The starting design was an antibody Fv modelled against a DUF3299 domain-containing protein from Phaeodactylibacter xiamenensis.

Target sequence: MLNRYCFTLLICLTAFLANAQETIDWKLLSKVKFRTDYIEDLGAYYMKPKFSKEVEAYQGKEVILSGYFIPFNEQKMFFILSRYPLSSCYFCGAAGPESVVELQLKPEAVRRFRMDEQLTFKGKLTLNVNDIDHCNYILKNAEPYEP

Starting design: VH: EVQLVQSGPELKKPGASVKVSCKASGYTFTIYNINWVRQAPGQGLEWMGWIITLTGKPTYADDFKGRFVFSLDTSVSTAYLQISSLKAEDTAVYYCERAGWNSNWGQGTLVTVSS VL: DIQVTQSPSSLSASVGDRVTITCITSTDTDFKPNWYQQKPGKVPKLLISGADVLLPGVPSRFSGSGSGTDFTLTISSLQPEDVATYYCLQKGLKGFTFGQGTKVEIK

Modelled complex:
């Protein structure tokens, strides 16, 4: 009797600890403000993000996010997960920069996905303030996730 | 520096066709959509539609379905607006605009349709 | 589909006055509008992106605000060089819609 409870408690604890990833949504990622700023070193203007504390709490965490897949350049592996389809996304001028996440896929996760396919990915969320060559949101070591 | 350079003004008769070009430079052409915007003399701005430069797929506002055709030549980073069966009411300035939160406008192309 | 109404259609104000232009849409969308300035004989110029983000080189007397279906462009202290027509652009999944414009003049 007592040994069965000890095993059950241990199994529950290990299952609870293994479940460290968290599903996020675009409502969370919209909790950011932008200010156009001049970067002297680059001689260019940049739409600089100020992330909310709610968003900052997810920096470096394993997250799950769903959106529209946009493969802008397969050879350079420039892949975007977007809140909106290509016709209504950030790059068309409809939505803001908070509506896209740069997907940096694991090598073994790279395959052909259809443009505008609605997909779910998991990966490590990275908040990018200063690197103008990357999106403000980056999902590192990303791979498809199917519940 | 992002630039959109449009073709020069056109004087046309009713029933003719015109093709306006919009050559883009200073960015990767296939990432951002191109909008087309019309402004008749003394009037406001009208959104005509866009073309998705990645796929070549156009979308037209309801009033511009039919005689108005958007196209691309990605090898020279150029978008085109073709208007067929020109009417006097097509007299306007036609702008191309690179989509995005940092949009850039072409200088405009005046198309005049008169007999 | 989306109807966009700017108010007023025109206004005349003195240098230094606070000017307010409103943009009301028929439906709430996820997309925040842009504001454009067009001076006589010039190409339109983007002033404000996403309701409230000033573009480079836009004077700080310009600001944008609003949410839902109601958006506002404000000029805190009108200057002579602000004589122009102002347009809001509402964005949607099926396309964009300009407001009819607001002509701003100096008394």
């Amino acid at each position: 009797m007592l040994n069965r409870y000890c095993f059950t408690l241990l199994i529950c604890l290990t299952a609870f600890l293994a479940n460290a990833q968290e599903t996020i949504d675009w409502k969370l990622l919209s909790k950011v403000k932008f200010r156009t700023d001049y970067i002297e070193d680059l001689g260019a203007y940049y739409m600089k993000p100020k992330f909310s504390k709610e968003v900052e709490a997810y920096q470096g965490k394993e997250v799950i996010l769903s959106g529209y897949f946009i493969p802008f350049n397969e050879q350079k592996m420039f892949f975007i997960l977007s809140r909106y389809p290509l016709s209504s996304c950030y790059f068309c001028g409809a939505a803001g920069p908070e509506s896209v996440v740069e997907l940096q896929l694991k090598p073994e996760a790279v395959r052909r996905f259809r443009m505008d396919e609605q997909l779910t990915f998991k990966g490590k969320l990275t908040l990018n303030v200063n690197d103008i060559d990357h999106c403000n949101y980056i999902l590192k070591n990303a791979e498809p996730y199917e519940p | 520096e992002v630039q959109l350079v449009q073709s020069g003004p056109e004087l046309k008769k009713p029933g003719a066709s015109v093709k306006v070009s919009c050559k883009a430079s200073g960015y990767t052409f296939t990432i951002y959509n191109i909008n087309w915007v019309r402004q008749a003399p003394g009037q406001g701005l009208e959104w005509m539609g866009w073309i998705i430069t990645l796929t070549g797929k156009p979308t037209y506002a309801d009033d511009f379905k039919g005689r108005f055709v958007f196209s691309l030549d990605t090898s020279v980073s150029t978008a085109y607006l073709q208007i067929s069966s020109l009417k006097a009411e097509d007299t306007a300035v036609y702008y191309c605009e690179r989509a995005g939160w940092n949009s850039n406008w072409g200088q405009g192309t005046l198309v005049t349709v008169s007999s | 589909d989306i109807q966009v109404t700017q108010s007023p259609s025109s206004l005349s104000a003195s240098v230094g006055d606070r000017v307010t232009i409103t943009c009301i849409t028929s439906t709430d969308t996820d997309f925040k509008p842009n504001w454009y300035q067009q001076k006589p004989g010039k190409v339109p110029k983007l002033l404000i992106s996403g309701a409230d983000v000033l573009l480079p080189g836009v004077p700080s007397r310009f600001s944008g605000s609003g949410s839902g279906t109601d958006f506002t462009l404000t000029i805190s202290s009108l200057q002579p060089e602000d004589v122009a027509t102002y347009y809001c652009l509402q964005k949607g999944l099926k396309g964009f819609t300009f407001g009819q414009g607001t002509k701003v003049e100096i008394k």

Numbering is sequential along each chain. Binder residues carry the prefix VH or VL, and unprefixed residues belong to the target. All structures, and every gain, loss or lack of change in binding, were computed rather than measured.

The Fv sat around the target segment from Y84 to P97. VH I31, VH Y32, VH N33 and VH A99 surrounded its helical residues F91 and C92, while VH L54 lay against a hydrophobic patch of F72, L86 and M115. VH W101, in CDR-H3, reached M47, Y90 and A95 to P97. VL D30 and VL F31 met Y84, VL K91 hydrogen-bonded to the backbone of G93, and CDR-L2 rested on the strand residues F34, T36 and Y45. Each variant was made from, and compared with, the best design up to that point, termed the parent.

## Variant 1: VH T55→I

VH T55, in CDR-H2, contacted M115. After VH T55→I, the Fv was predicted to bind about as before, and the parent was retained. The isoleucine touched L86 instead of M115, and the backbone hydrogen bond from VL L93 to S88 was lost. The larger side chain appeared to exchange one hydrophobic partner for another without net benefit.

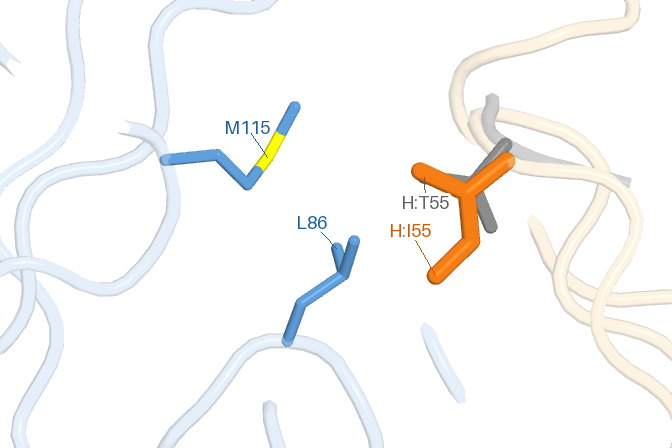
VH T55→I beside L86 and M115, with the old side chain in gray, the new one in orange and target residues in blue. The close-ups each come from a single predicted structure, whose polar contacts are dashed; the discussion ignores those that don't recur across predictions.

## Variant 2: VH N33→S

VH N33, in CDR-H1, lay against C92. VH N33→S yielded a tighter predicted binder, which became the parent. The serine kept the C92 contact, and its backbone formed a hydrogen bond with that of F91, although VH W101 lost its hydrogen bond and packing with A95. The smaller side chain probably let the main chains approach closely enough to pair.

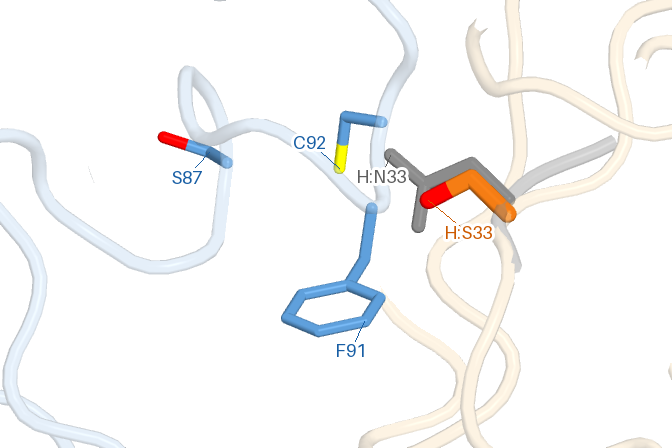
VH N33→S with S87, F91 and C92 of the target.

## Variant 3: VH W101→L

VH W101 spanned M47, Y90, G96 and P97. The VH W101→L variant engaged the target less strongly than the parent in the model and was set aside. Leucine reached M47 and Y90 but not G96 or P97, suggesting that a small aliphatic group could not cover the surface served by a broad aromatic ring.

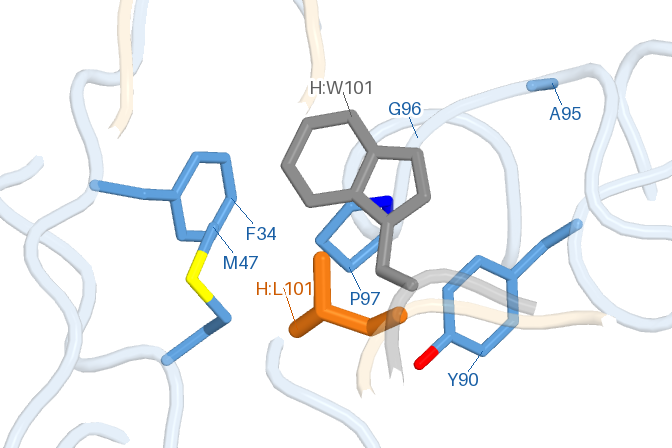
VH W101→L among target residues including M47, Y90, G96 and P97.

## Variant 4: VH Y32→W, VL D30→M, VL V53→H

In the parent, VH Y32 touched F91, VL D30 hydrogen-bonded to Y84, and VL V53 contacted F34 and M47. With tryptophan, methionine and histidine in their respective places, predicted binding was diminished, and the parent stood.

VH W32 added contact with Y90, but VL M30 had no stable partner, VL H53 kept only F34, and VH T55 left M115. Losing the Y84 hydrogen bond and some hydrophobic packing may have outweighed the gain, although the mutations were not tested separately.

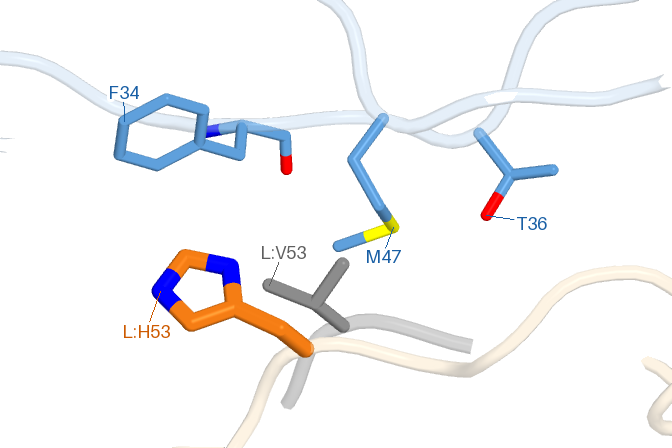
VL V53→H next to F34, T36 and M47.

## Variant 5: VH N102→V

VH N102, in CDR-H3, only grazed M47. After VH N102→V, the Fv was expected to bind much as the parent did, and the mutation was not kept. Valine settled against M47, and VH W101 regained contact with A95. The added packing brought no clear advantage, for reasons the contacts did not reveal.

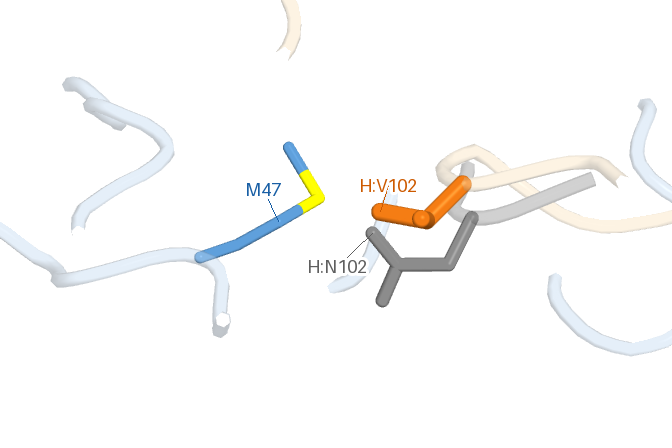
VH N102→V beside M47.

## Variant 6: VH I31→N, VH S33→Q, VL A51→N

VH I31 sat among F72, F78 and F91, VH S33 paired with the F91 backbone and touched C92, and VL A51 had no steady contact. VH I31→N, VH S33→Q and VL A51→N together yielded a far looser predicted binder, which was discarded.

VH N31 retained only F72. VH Q33 still touched C92 and hydrogen-bonded to its backbone, but no longer paired with F91, while VL N51 remained without a partner. Elsewhere, VH W101 recovered its hydrogen bond to A95 and VH T55 lost M115. The likely costs were a polar amide in an aromatic cluster and the broken backbone pairing, in unknown proportions.

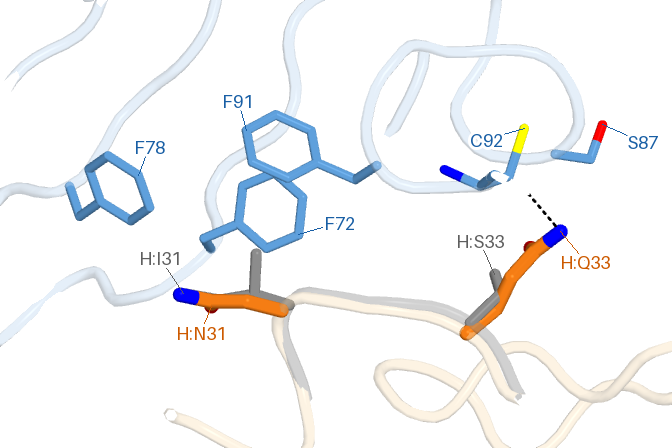
VH I31→N and VH S33→Q with F72, F78, S87, F91 and C92.

## Variant 7: VL F31→L, VL L93→R, VL F96→W

VL F31 contacted Y84, A94 and A95, VL L93 brushed S88, and VL F96 touched A94. When they were mutated to leucine, arginine and tryptophan, respectively, computed binding was diminished, and the parent was kept.

VL L31 had the same partners as before, VL R93 reached P85, and VL W96 spread over C92, G93 and A94. VL K91 also gained a hydrogen bond to the A94 backbone. These contacts did not explain the decline, and showed that touching more of the target need not improve the prediction.

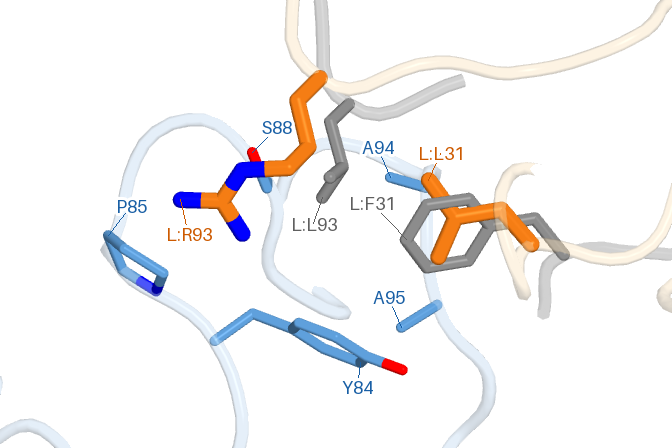
VL F31→L and VL L93→R with Y84, P85, S88, A94 and A95.

## Variant 8: VH L54→F, VH G100→K, VL L55→I

VH L54 occupied the patch of F72, L86 and M115. VH G100 skimmed Y90, C92 and G93, and VL L55 lightly touched T36. The variant carrying VH L54→F, VH G100→K and VL L55→I was predicted to engage the target less strongly than the parent and was dropped.

Contacts changed little and offered no clear cause. Replacing glycine with a long, charged residue may have strained CDR-H3, or phenylalanine may have fitted the patch less well.

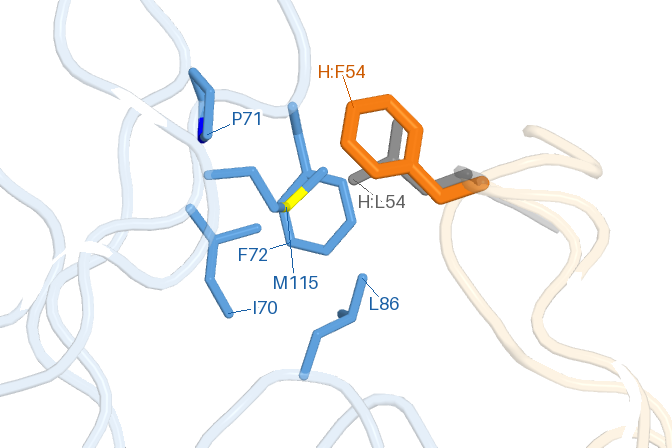
VH L54→F beside I70, P71, F72, L86 and M115.

## Variant 9: VL L93→F

VL L93, in CDR-L3, made only marginal contact with S88. After VL L93→F, the Fv was predicted to bind more tightly, and this variant became the parent. The phenylalanine rested against both Y84 and S88. Its ring probably bridged a gap that leucine had left, giving the target tyrosine an aromatic neighbour.

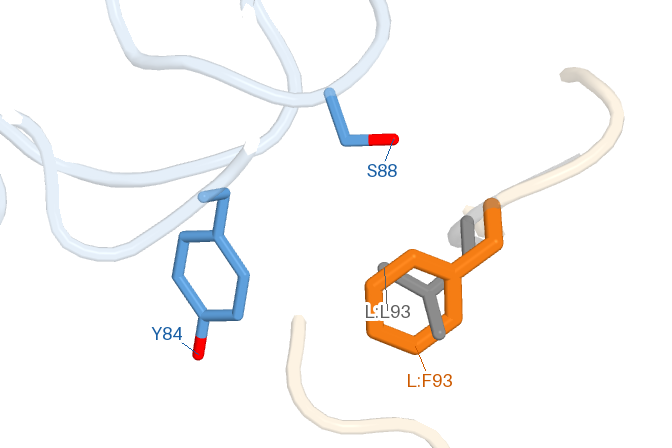
VL L93→F with Y84 and S88.

## Variant 10: VH I31→N, VH L54→Y, VL F93→P

VH I31 contacted F72, F78 and F91; VH L54 contacted F72, L86 and M115; and VL F93 met Y84 and S88. Introducing asparagine, tyrosine and proline, respectively, yielded a much looser binder in the model, and none was carried forward.

VH N31 again held only F72. VH Y54 hydrogen-bonded to the P71 backbone but gave up F72, and VL P93 left Y84, merely skirting S87 and S88. Each mutation removed packing against a target aromatic residue, which plausibly accounted for the large combined loss.

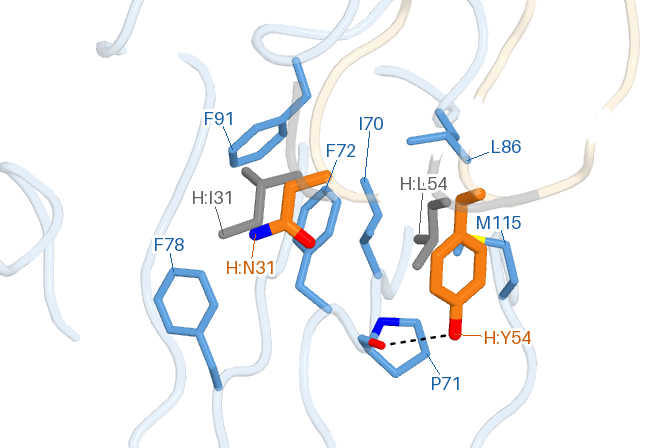
VH L54→Y and VH I31→N among target residues including P71, F72, F78, L86, F91 and M115.

## Variant 11: VH W101→F, VL L55→G, VL F96→Q

In this parent, VH W101 touched F34, M47, Y90, G96 and P97, VL L55 touched M47, and VL F96 touched A94. With VH W101→F, VL L55→G and VL F96→Q, predicted binding was enhanced, and all three passed into the new parent.

VH F101 kept M47 but otherwise changed partners, lying against the strand residues T36, Y45 and Y46. VL G55 only grazed T36, VL Q96 only grazed C92 and G93, and VL P56 lost T36. Removing the VL L55 side chain may have opened room for the ring on the strands, but no variant isolated any of these mutations.

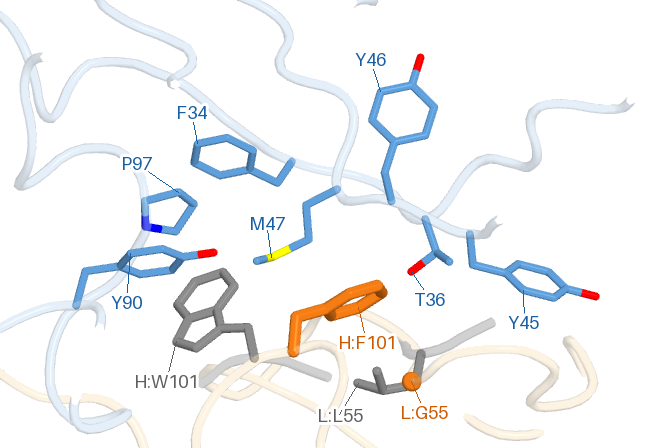
VH W101→F and VL L55→G with F34, T36, Y45, Y46, M47, Y90 and P97.

## Variant 12: VH L54→I

VH L54 still lay against F72, L86 and M115. The VH L54→I variant engaged the target about as strongly as the parent in the model, so leucine was retained. Isoleucine had the same partners, suggesting that the patch accepted either branching pattern in an aliphatic side chain of this size.

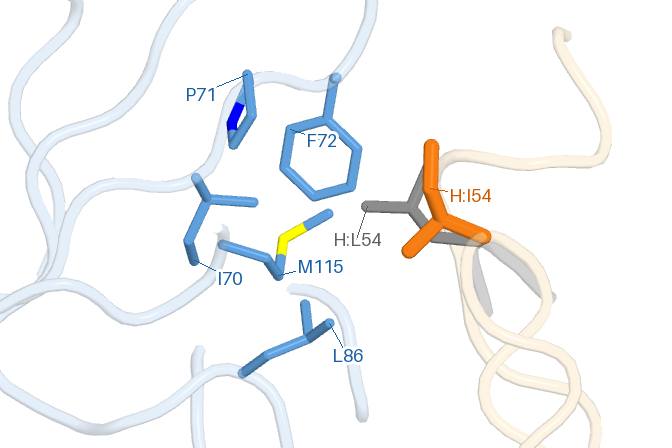
VH L54→I beside I70, P71, F72, L86 and M115.

## Variant 13: VL P56→M

VL P56, in CDR-L2, rested on Y45. After VL P56→M, the Fv was expected to bind more loosely, and proline was kept. Methionine still contacted Y45, but VH F101 moved from T36, Y45 and Y46 to Y90, G96 and P97. The rigid proline may have helped shape the space that held this ring against the strands.

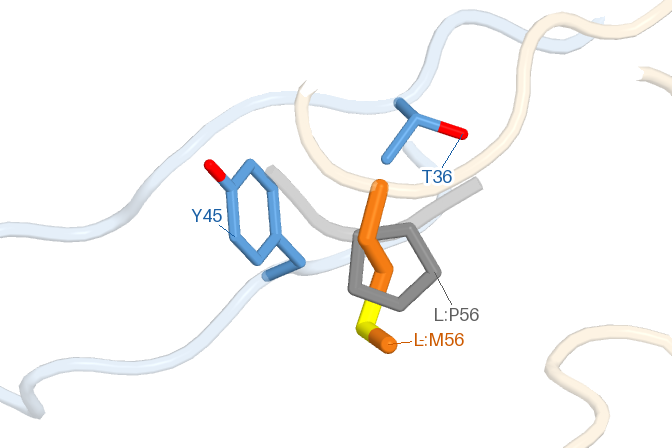
VL P56→M with T36 and Y45.

## Variant 14: VH T55→V, VH F101→Y, VL K91→R

VH T55 touched M115, and VH F101 lay on T36, Y45, Y46 and M47. VL K91 contacted G93 and A94 and hydrogen-bonded to the G93 backbone. VH T55→V, VH F101→Y and VL K91→R yielded a looser predicted binder, leaving the parent unchanged.

VH V55 traded M115 for L86, and VL R91 added a hydrogen bond to the C92 backbone. VH Y101 kept M47 but shifted to Y90, A95, G96 and P97. Its hydroxyl may have been hard to accommodate at the strand site, although the other mutations could also have contributed.

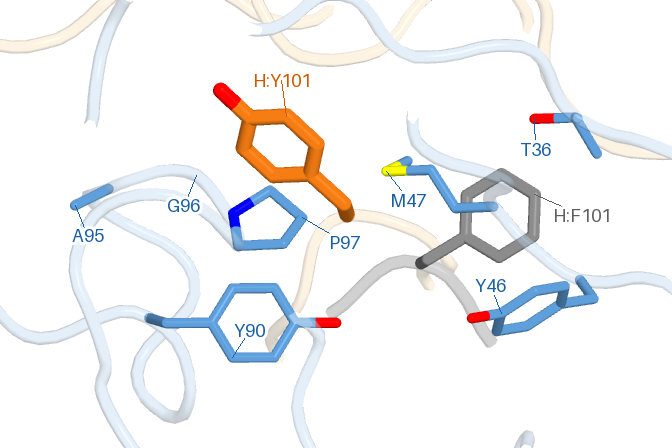
VH F101→Y with T36, Y46, M47, Y90, A95, G96 and P97.

## Variant 15: VL L54→Y

VL L54 hydrogen-bonded to T36 through its backbone. In the VL L54→Y mutant, predicted binding was greatly diminished, and the mutation was rejected. The hydrogen bond survived, but VH F101 lost T36, Y45 and Y46 and gained P97. The bulkier residue may have disturbed the fit between CDR-L2 and CDR-H3, though the contacts alone did not explain why the loss was so large.

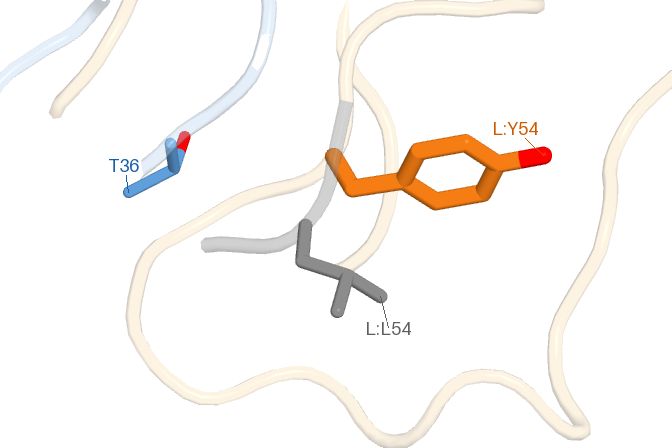
VL L54→Y beside T36.

## Variant 16: VH I31→Y, VH W50→F, VL D30→G

VH I31 contacted F72, F78 and F91, VH W50 touched C92, and VL D30 lay against Y84 and hydrogen-bonded to it. After VH I31→Y, VH W50→F and VL D30→G, the Fv was predicted to bind about as before, and the parent was retained.

VH Y31 kept F72 and F78 and hydrogen-bonded to N73, but lost F91. VH F50 added S87, whereas VL G30 scarcely reached Y84 and VH L54 lost L86. Gains and losses may have roughly cancelled.

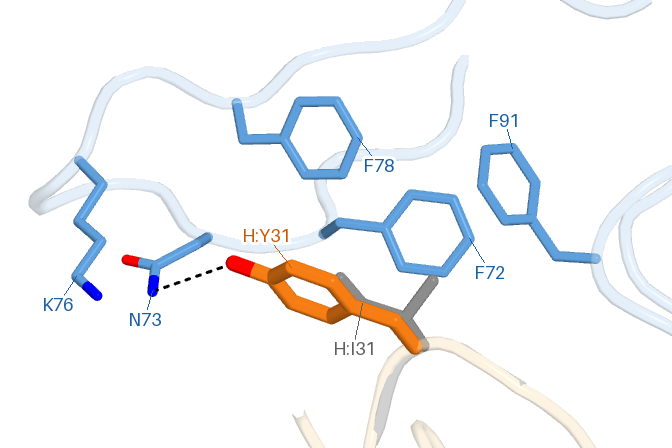
VH I31→Y with F72, N73, K76, F78 and F91.

## The resulting design and the target's preferences

The best design was variant 11, which carried VH N33→S, VH W101→F, VL L55→G, VL L93→F and VL F96→Q. It was predicted to bind far better than the starting design, and its interface was modelled with confidence.

Final design: VH: EVQLVQSGPELKKPGASVKVSCKASGYTFTIYSINWVRQAPGQGLEWMGWIITLTGKPTYADDFKGRFVFSLDTSVSTAYLQISSLKAEDTAVYYCERAGFNSNWGQGTLVTVSS VL: DIQVTQSPSSLSASVGDRVTITCITSTDTDFKPNWYQQKPGKVPKLLISGADVLGPGVPSRFSGSGSGTDFTLTISSLQPEDVATYYCLQKGFKGQTFGQGTKVEIK

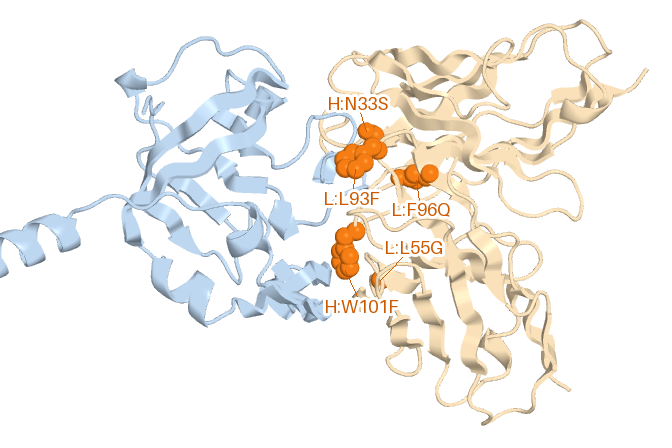
The whole final complex, with the target in pale blue, the binder in pale orange and side chains that differ from the start as orange spheres.

The predictions favored hydrophobic side chains fitted to the target's aromatic surfaces, supported by backbone hydrogen bonds. Around F91 and C92, this meant a small residue such as serine at VH 33, together with isoleucine at VH 31 to cover F72, F78 and F91. Tyrosine at VH 31 was tolerated in one combination. The patch of F72, L86 and M115 suited leucine or isoleucine at VH 54, and Y84 suited phenylalanine at VL 93. On the strands, the favored arrangement was phenylalanine at VH 101, obtained together with glycine at VL 55 and glutamine at VL 96, with VL L54 and VL P56 left intact. Hydrogen bonds from VL D30 to Y84, VL L54 to T36 and VL K91 to G93 persisted in the best design.

The predictions argued against leucine at VH 101, tyrosine at VL 54 and methionine at VL 56, the latter two apparently because they displaced the CDR-H3 ring. Asparagine at VH 31 and aromatic residues at VH 54 also appeared unfavorable, though they were seen only alongside other mutations. Extra hydrophobicity at VH 55 or VH 102 made little difference, and new hydrogen bonds did not improve predicted binding when packing against the target's aromatic residues was given up at the same time.